A glutamate on a helix of the DUF6966 domain-containing protein from Enterobacterales sits at the center of this binding site, cradled by the backbone of an antibody loop. The binder is an Fv, made of heavy and light variable domains.

Target sequence: MKSNIKVLLNKIIELLISCNESVWSKKLMYFREHLDSDYDHALSGIRSIFGGAGSFNDLILQNNGKMLREENNALNKLQDELYSLAKAENSTRNI

Starting Fv: VH: EVQLVESGGGLVQPGGSLRLSCAASGFTYSIPINHWVRQAPGKGLEWVSAILSLVTLTYYADSVKGRFTISRDNSKNTLYLQMNSLRAEDTAVYYCARTLYSMNGLGGIMAVWGQGTLVTVSS VL: DIQMTQSPSSLSASVGDRVTITCQASQDIKNNLNWYQQKPGKAPKLLIYDADQRETGVPSRFSGSGSGTDFTFTISSLQPEDIATYYCQQYVNQPRTFGQGTKVEIK

Backbone model:
Amino acid sequence: MKSNIKVLLNKIIELLISCNESVWSKKLMYFREHLDSDYDHALSGIRSIFGGAGSFNDLILQNNGKMLREENNALNKLQDELYSLAKAENSTRNI
Amino acid sequence: EVQLVESGGGLVQPGGSLRLSCAASGFTYSIPINHWVRQAPGKGLEWVSAILSLVTLTYYADSVKGRFTISRDNSKNTLYLQMNSLRAEDTAVYYCARTLYSMNGLGGIMAVWGQGTLVTVSS
Amino acid sequence: DIQMTQSPSSLSASVGDRVTITCQASQDIKNNLNWYQQKPGKAPKLLIYDADQRETGVPSRFSGSGSGTDFTFTISSLQPEDIATYYCQQYVNQPRTFGQGTKVEIK
Repeated sequence: MKSNIKVLLNKIIELLISCNESVWSKKLMYFREHLDSDYDHALSGIRSIFGGAGSFNDLILQNNGKMLREENNALNKLQDELYSLAKAENSTRNI
Repeated sequence: EVQLVESGGGLVQPGGSLRLSCAASGFTYSIPINHWVRQAPGKGLEWVSAILSLVTLTYYADSVKGRFTISRDNSKNTLYLQMNSLRAEDTAVYYCARTLYSMNGLGGIMAVWGQGTLVTVSS
Repeated sequence: DIQMTQSPSSLSASVGDRVTITCQASQDIKNNLNWYQQKPGKAPKLLIYDADQRETGVPSRFSGSGSGTDFTFTISSLQPEDIATYYCQQYVNQPRTFGQGTKVEIK
């Protein structure tokens, strides 16, 4: 479960870096680094960036107002997978 | 330290094909974005192609779309450029380069370059 | 595609002179601009990233400034080893486009 979360984080970070999305890539790199040192803190942080307007799942990758279609499709799929894994892992660990 | 070494250049007739390789050696821990950049004799740098290895997205300059294919073999730590339907204007030194990112999430920086391999397309 | 226009295309200066190269983007690229040095027969080398950040090991005589569409690269005191062609490059989107280059020579 932790290794699957790392793989998803690495895919998302690659995509964010390629599109110069430094704010979100930095946040995800912080969580990736803490998966080994403070797993529950990292999981809670990952879950917390989803939801509401202006959250991670509302991020649109664009260049000067032009939406990047393939990049956003990849991002949305990876976001859904990451959220599902983090939610499932927290449920397992809280019980 | 990461080092990049290109190979596979040479002389080819118009309409021919070549496959370039870029072998990476040294410690590779980052999430590299791999690029090909070319330089025609006496001319400036022209970006050719990039690949996002993890999410499998590829990008091409309009001048090479449909003729060139970028790929990577992660098990061999090797980047490839398959060049088909070569034209005289494809004559250039071809460099591979890797984007490094900082802990601040910056992308698009080509900080590691190979030495280049010459491709000559001539009758 | 974002077009990058450098000025001048070439220049000659004396050792110790201040050298200034400009780069103009066809659209707003914020600070997503790199400067590369290419010496004859060598691969390009990154000097400046994010418009104004020096890469590790780059001498302090090299600097960059600007944002948006107008960028400047400066060598505060030209040295003989600075003979090269200098390129700007945007990294806002694909394709990653380069300026035409500025060839710097010693008088």

All structures and effects described here are computed predictions, plausible but unverified by experiment. Binder residues carry H: for the heavy chain or L: for the light, target residues have no prefix, and numbering runs sequentially along each chain.

The glutamate is E14, which accepts backbone hydrogen bonds from H:S53, H:L54 and H:V55 in CDR-H2. Each mutant is built on and compared with the template, the best design so far.

## Mutant 1: H:S53T

The bottom line on H:S53T is that predicted binding is essentially unaffected. Threonine makes the same backbone hydrogen bond to E14 as serine. Because this contact uses the main chain, an extra methyl group plausibly matters little. The template keeps serine.

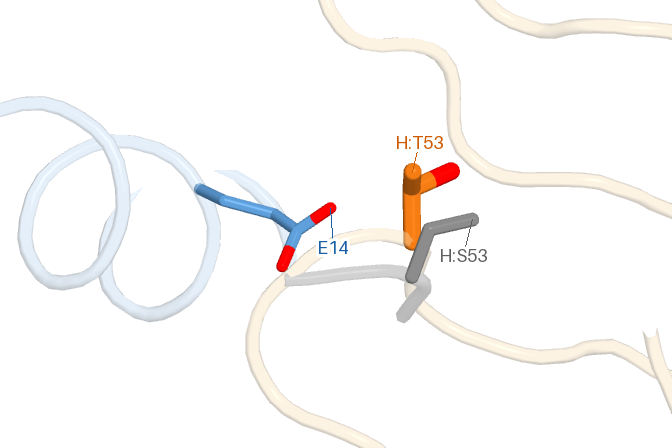
H:S53T beside E14, with the old side chain in gray, the new one in orange and target residues in blue. These views use one predicted model apiece and draw its polar contacts as dashes; a bond that most other predictions lack is treated as absent in the text.

## Mutant 2: H:I31H, H:L54N, H:G107E

Together, H:I31H, H:L54N and H:G107E are expected to weaken binding severely. In the template, H:I31 of CDR-H1 rests on N10, I13 and E14, H:L54 lies against N10, K11 and E14, and H:G107 of CDR-H3 grazes I17. The mutant has no reliable docked position. Making all three sites more polar may spoil their packing, but no single substitution can be blamed, and none is kept.

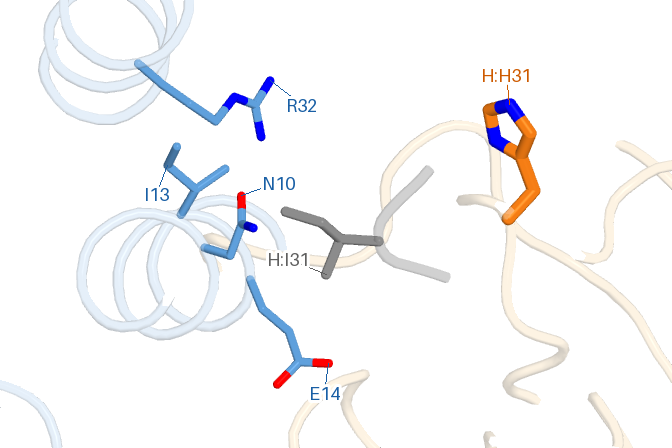
H:I31H near N10, I13, E14 and R32, overlaid on the template's pose.

## Mutant 3: H:L52V

For H:L52V, the predicted binding outlook is strongly negative. This CDR-H2 leucine packs against E14 and S18, one helical turn apart, whereas with valine the model cannot place the Fv confidently. The shorter side chain may fail to span the two residues. Leucine stays.

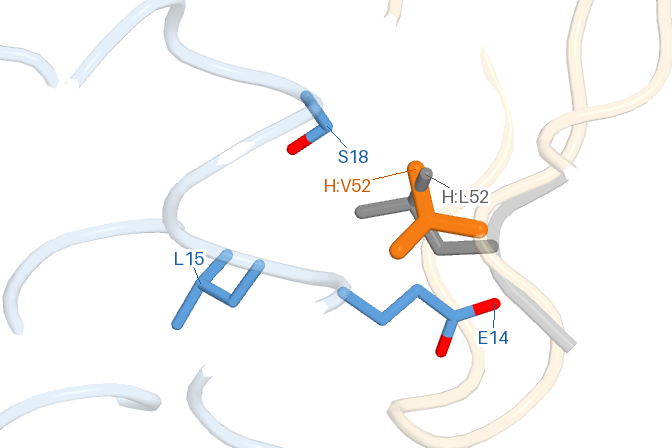
H:L52V with E14, L15 and S18.

## Mutant 4: H:L54I

For the H:L54I mutant, predicted binding deteriorates sharply. Leucine covers N10, K11 and E14 while its backbone bonds to E14, but isoleucine yields no dependable complex. The two are equally large, so shape is the likely cause: branching next to the backbone could disturb the loop around the glutamate. The substitution is dropped.

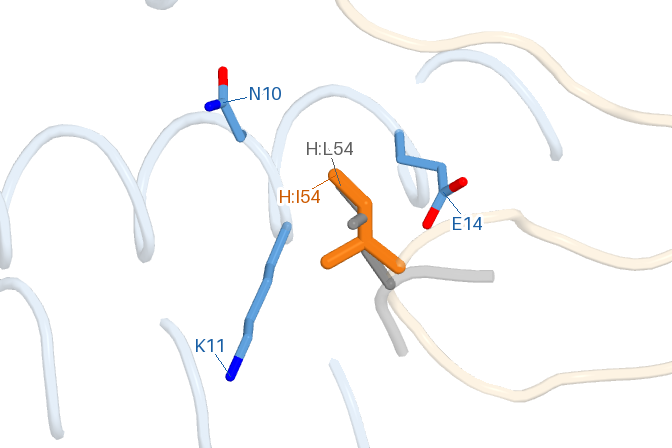
H:L54I with N10, K11 and E14.

## Mutant 5: H:L52I

Carrying H:L52I, the Fv is predicted to be a much weaker binder than the template. Isoleucine restores the volume that valine lacks, yet no convincing pose replaces leucine's fit against E14 and S18. Hydrophobic bulk alone seems insufficient, and the template is unchanged.

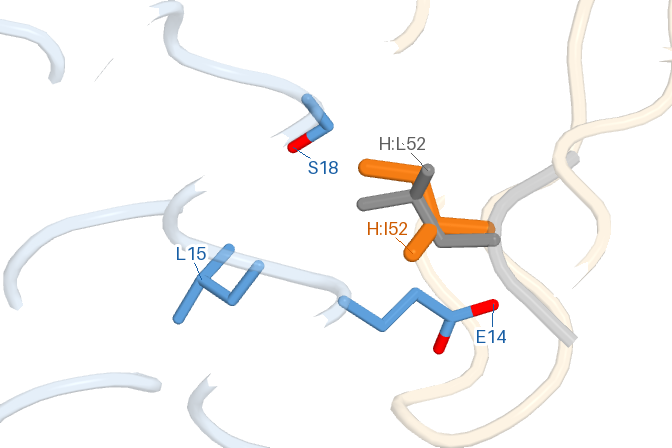
H:L52I with E14, L15 and S18.

## Mutant 6: H:I33L, H:L52F, L:D28N

The verdict on H:I33L, H:L52F and L:D28N is far poorer predicted binding. In the template, H:I33 of CDR-H1 and H:L52 both lean on S18, while the backbone of L:D28 in CDR-L1 bonds to N64. The mutant's placement is uncertain. Phenylalanine may crowd the helix, though its effect cannot be separated from the other two. All are discarded.

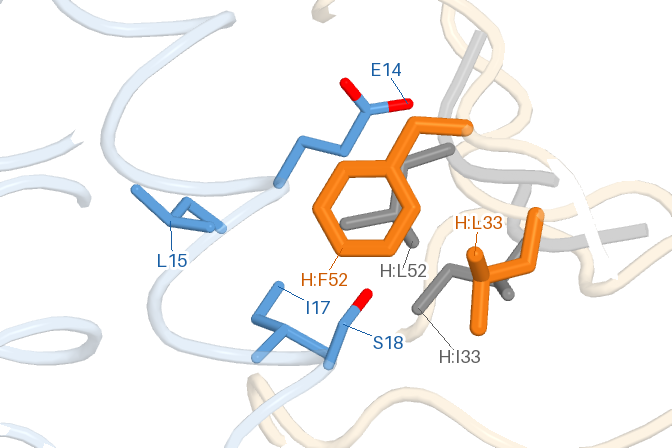
H:L52F and H:I33L with E14, L15, I17 and S18.

## Mutant 7: H:L54D

H:L54D is expected to weaken binding greatly. Leucine's packing on N10, K11 and E14 gives way to an unresolved interface. Aspartate could in principle pair with K11, but it removes nonpolar surface and brings a negative charge close to E14. Given the isoleucine result, this position probably needs both leucine's character and its shape, so leucine remains.

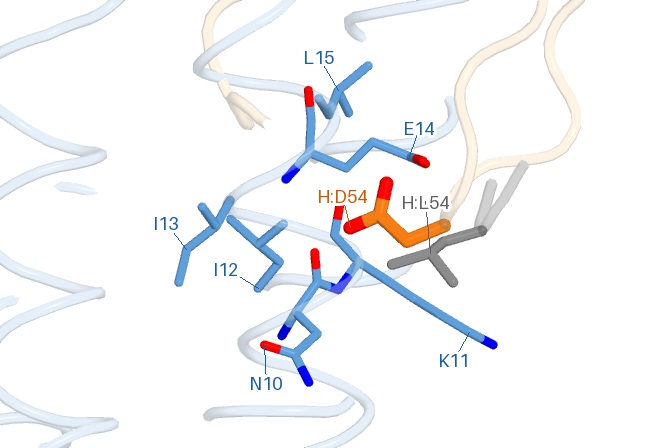
H:L54D near target residues N10 through L15, overlaid on the template's pose.

## Mutant 8: H:S30D

With H:S30D, the outlook for predicted binding is positive. Serine at this CDR-H1 position makes no consistent target contact, whereas aspartate forms a salt bridge with the helical residue R32. The gain plausibly comes from adding a complementary charge without giving up any packing. This mutant becomes the template.

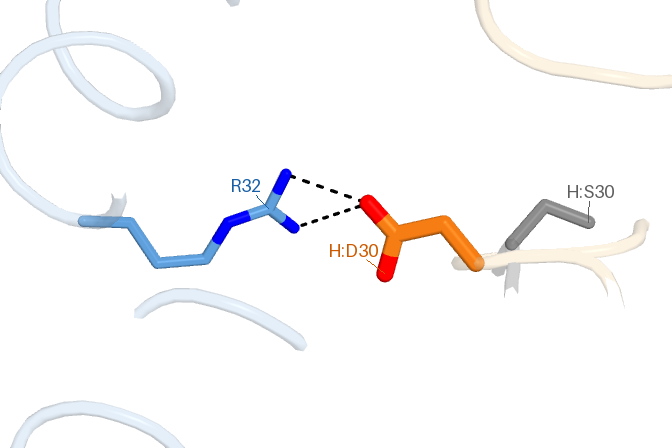
H:S30D with R32.

## Mutant 9: H:I31Y, H:L52T, L:R96H

For the mutant combining H:I31Y, H:L52T and L:R96H, binding probably deteriorates. Tyrosine only brushes N10 and E14, losing isoleucine's contact with I13. Threonine retains E14 but misses L15 and S18, both of which leucine reaches in this template. In CDR-L3, histidine loses arginine's hydrogen bond to the S18 backbone.

The Fv also shifts, and the salt bridge between H:D30 and R32 breaks. Why a pose survives here, unlike with valine or isoleucine at H:52, is unclear. None of the three is carried forward.

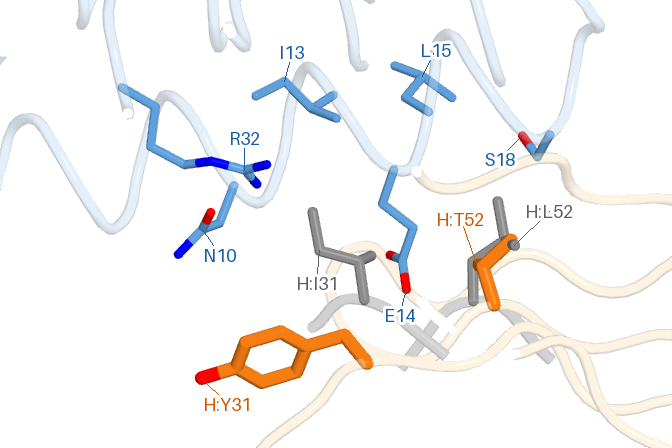
H:I31Y and H:L52T with N10, I13, E14, L15, S18 and R32.

## Mutant 10: H:L52Y

With H:L52Y, the Fv is likely to bind far more weakly than the template. Leucine nestles against E14, L15 and S18, but tyrosine leaves no trustworthy pose. As smaller, isomeric and larger replacements all fare poorly, the space appears closely matched to leucine, which is retained.

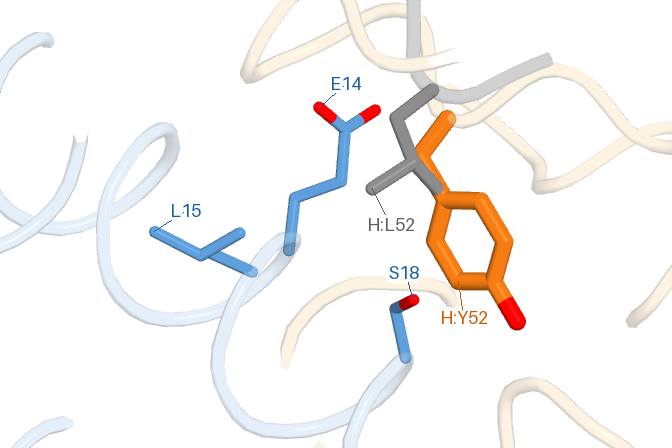
H:L52Y near E14, L15 and S18, overlaid on the template's pose.

## Mutant 11: H:D30Y, H:S53G, L:Y91F

Taken together, H:D30Y, H:S53G and L:Y91F give much poorer predicted binding. Tyrosine removes the charge that pairs with R32, glycine may loosen the loop holding E14, and phenylalanine deletes a hydroxyl from a CDR-L3 residue that just reaches N20. The model settles on no clear complex, and the individual effects remain unknown. The template stands.

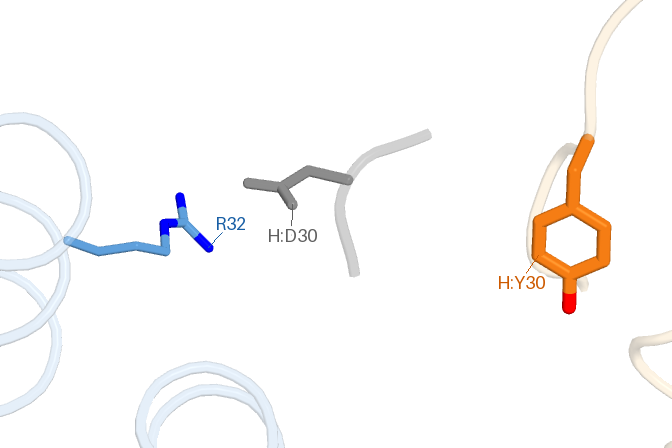
H:D30Y near R32, overlaid on the template's pose.

## Mutant 12: H:D30I, H:I33L, H:L54I

H:D30I, H:I33L and H:L54I are jointly expected to impair binding severely. They alter the partner of R32, the residue packing on I17 and S18, and the leucine over N10, K11 and E14. No reliable pose emerges. H:L54I is very damaging alone, so this mutant says little about the other two. All are rejected.

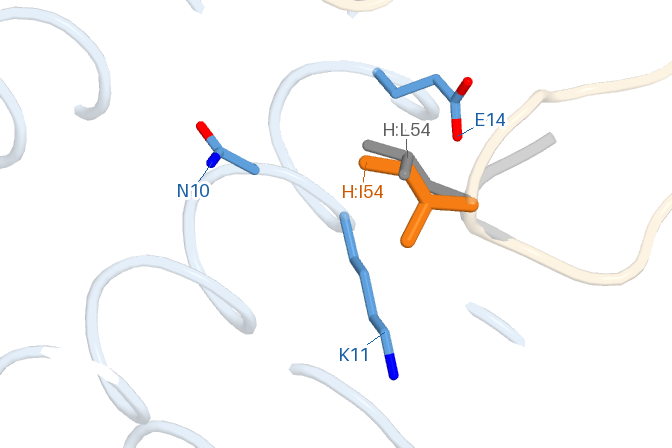
H:L54I with N10, K11 and E14.

## Mutant 13: H:I31V

The predicted binding outlook for H:I31V is negative. Valine still packs on E14 but loses N10 and I13. Isoleucine's extra carbon apparently supplies the reach to cover all three, and the earlier tyrosine mutant suggests that mere size is no substitute. Isoleucine is kept.

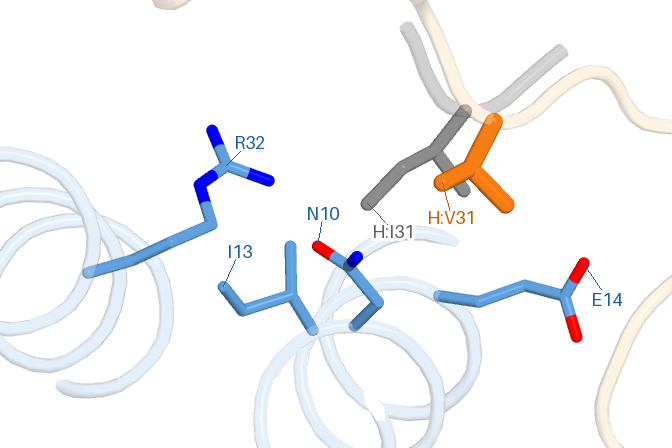
H:I31V with N10, I13, E14 and R32.

## Mutant 14: H:Y101L, L:V92Y, L:N93S

With H:Y101L, L:V92Y and L:N93S, binding to the target probably improves. In CDR-H3, leucine keeps tyrosine's packing on I17 but loses M29. In CDR-L3, L:Y92 lightly touches N20, as valine does, and also N64. L:S93 gives up asparagine's hydrogen bond and packing with N63 and rests against N64.

Elsewhere, H:V55 gains contact with L15, and the backbones of H:G105 and L:Y91 form hydrogen bonds to S25 and N20, respectively. The benefit may come from the loops settling more closely, although no one substitution can take credit. All three enter the template.

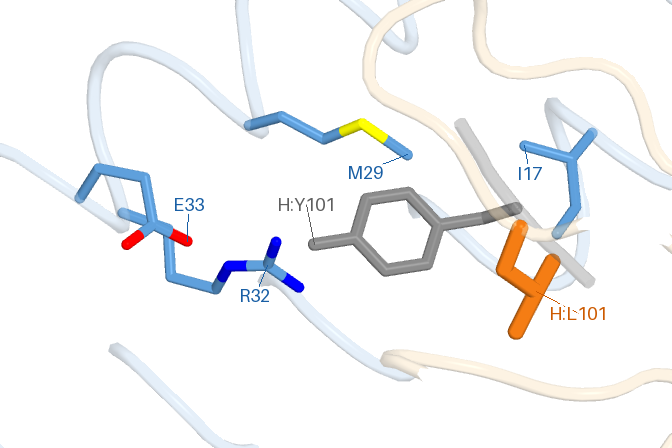
H:Y101L with I17, M29, R32 and E33.

## Mutant 15: H:L57Y

Carrying H:L57Y, the Fv is predicted to bind much more weakly than the template. Leucine in this CDR-H2 position packs on E71. Tyrosine adds L15, A74 and a hydrogen bond to the E70 backbone, while H:I33 and H:L101 gain contact with E14.

However, H:I31 loses I13 and E14, and H:D30 loses its salt bridge to R32. The larger ring may pry CDR-H1 from its seat, so that local gains cost more important contacts. The template keeps leucine.

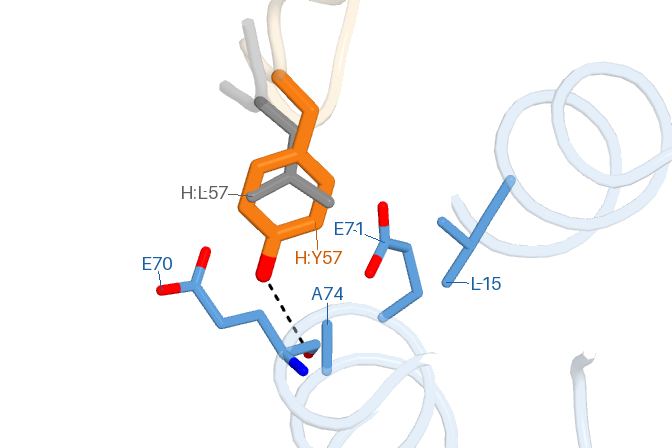
H:L57Y with L15, E70, E71 and A74.

## Mutant 16: L:N32Y

The bottom line on L:N32Y is improved predicted binding. Asparagine in CDR-L1 only skims N20, a target loop residue, whereas tyrosine packs against it. The broad ring plausibly fills space that the small amide leaves open. The substitution is adopted.

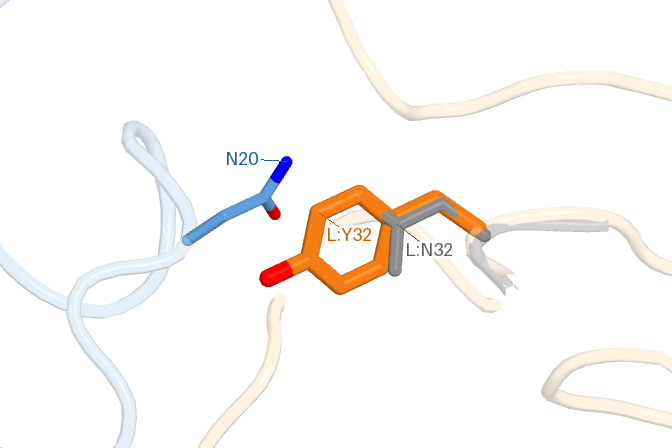
L:N32Y with N20.

## What the predictions favor

The best design carries H:S30D, H:Y101L, L:N32Y, L:V92Y and L:N93S. It has a confidently modelled interface and is predicted to bind far better than the starting Fv.

Final Fv: VH: EVQLVESGGGLVQPGGSLRLSCAASGFTYDIPINHWVRQAPGKGLEWVSAILSLVTLTYYADSVKGRFTISRDNSKNTLYLQMNSLRAEDTAVYYCARTLLSMNGLGGIMAVWGQGTLVTVSS VL: DIQMTQSPSSLSASVGDRVTITCQASQDIKNYLNWYQQKPGKAPKLLIYDADQRETGVPSRFSGSGSGTDFTFTISSLQPEDIATYYCQQYYSQPRTFGQGTKVEIK

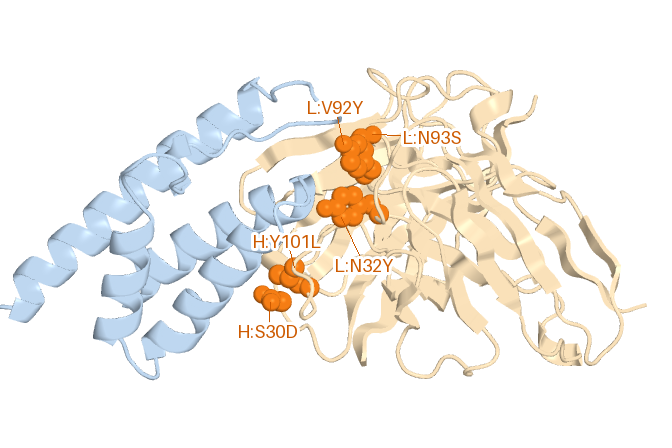
The final complex, with the target in pale blue, the binder in pale orange and side chains that differ from the start as orange spheres.

The predictions favor a CDR-H2 backbone that hydrogen-bonds to E14 through positions H:53 to H:55, with serine or threonine at H:53. Around it, the helix wants precisely shaped aliphatic side chains: leucine at H:52 and H:54, and isoleucine at H:31. Leucine at H:57 and a hydrogen bond from H:Y59 engage E71, while H:L101 covers I17 and, in the final model, M29.

At the edges, aspartate is favored at H:30 near R32, although its salt bridge is not among the final model's contacts. Tyrosine suits L:32 against N20, L:Y92 and L:S93 lie against N64, and L:R96 bonds to the S18 backbone.

The changes to avoid are replacing either leucine beside E14, even with an isomer, shortening H:I31, and placing a bulky tyrosine at H:57, where new contacts come at the expense of those made by CDR-H1.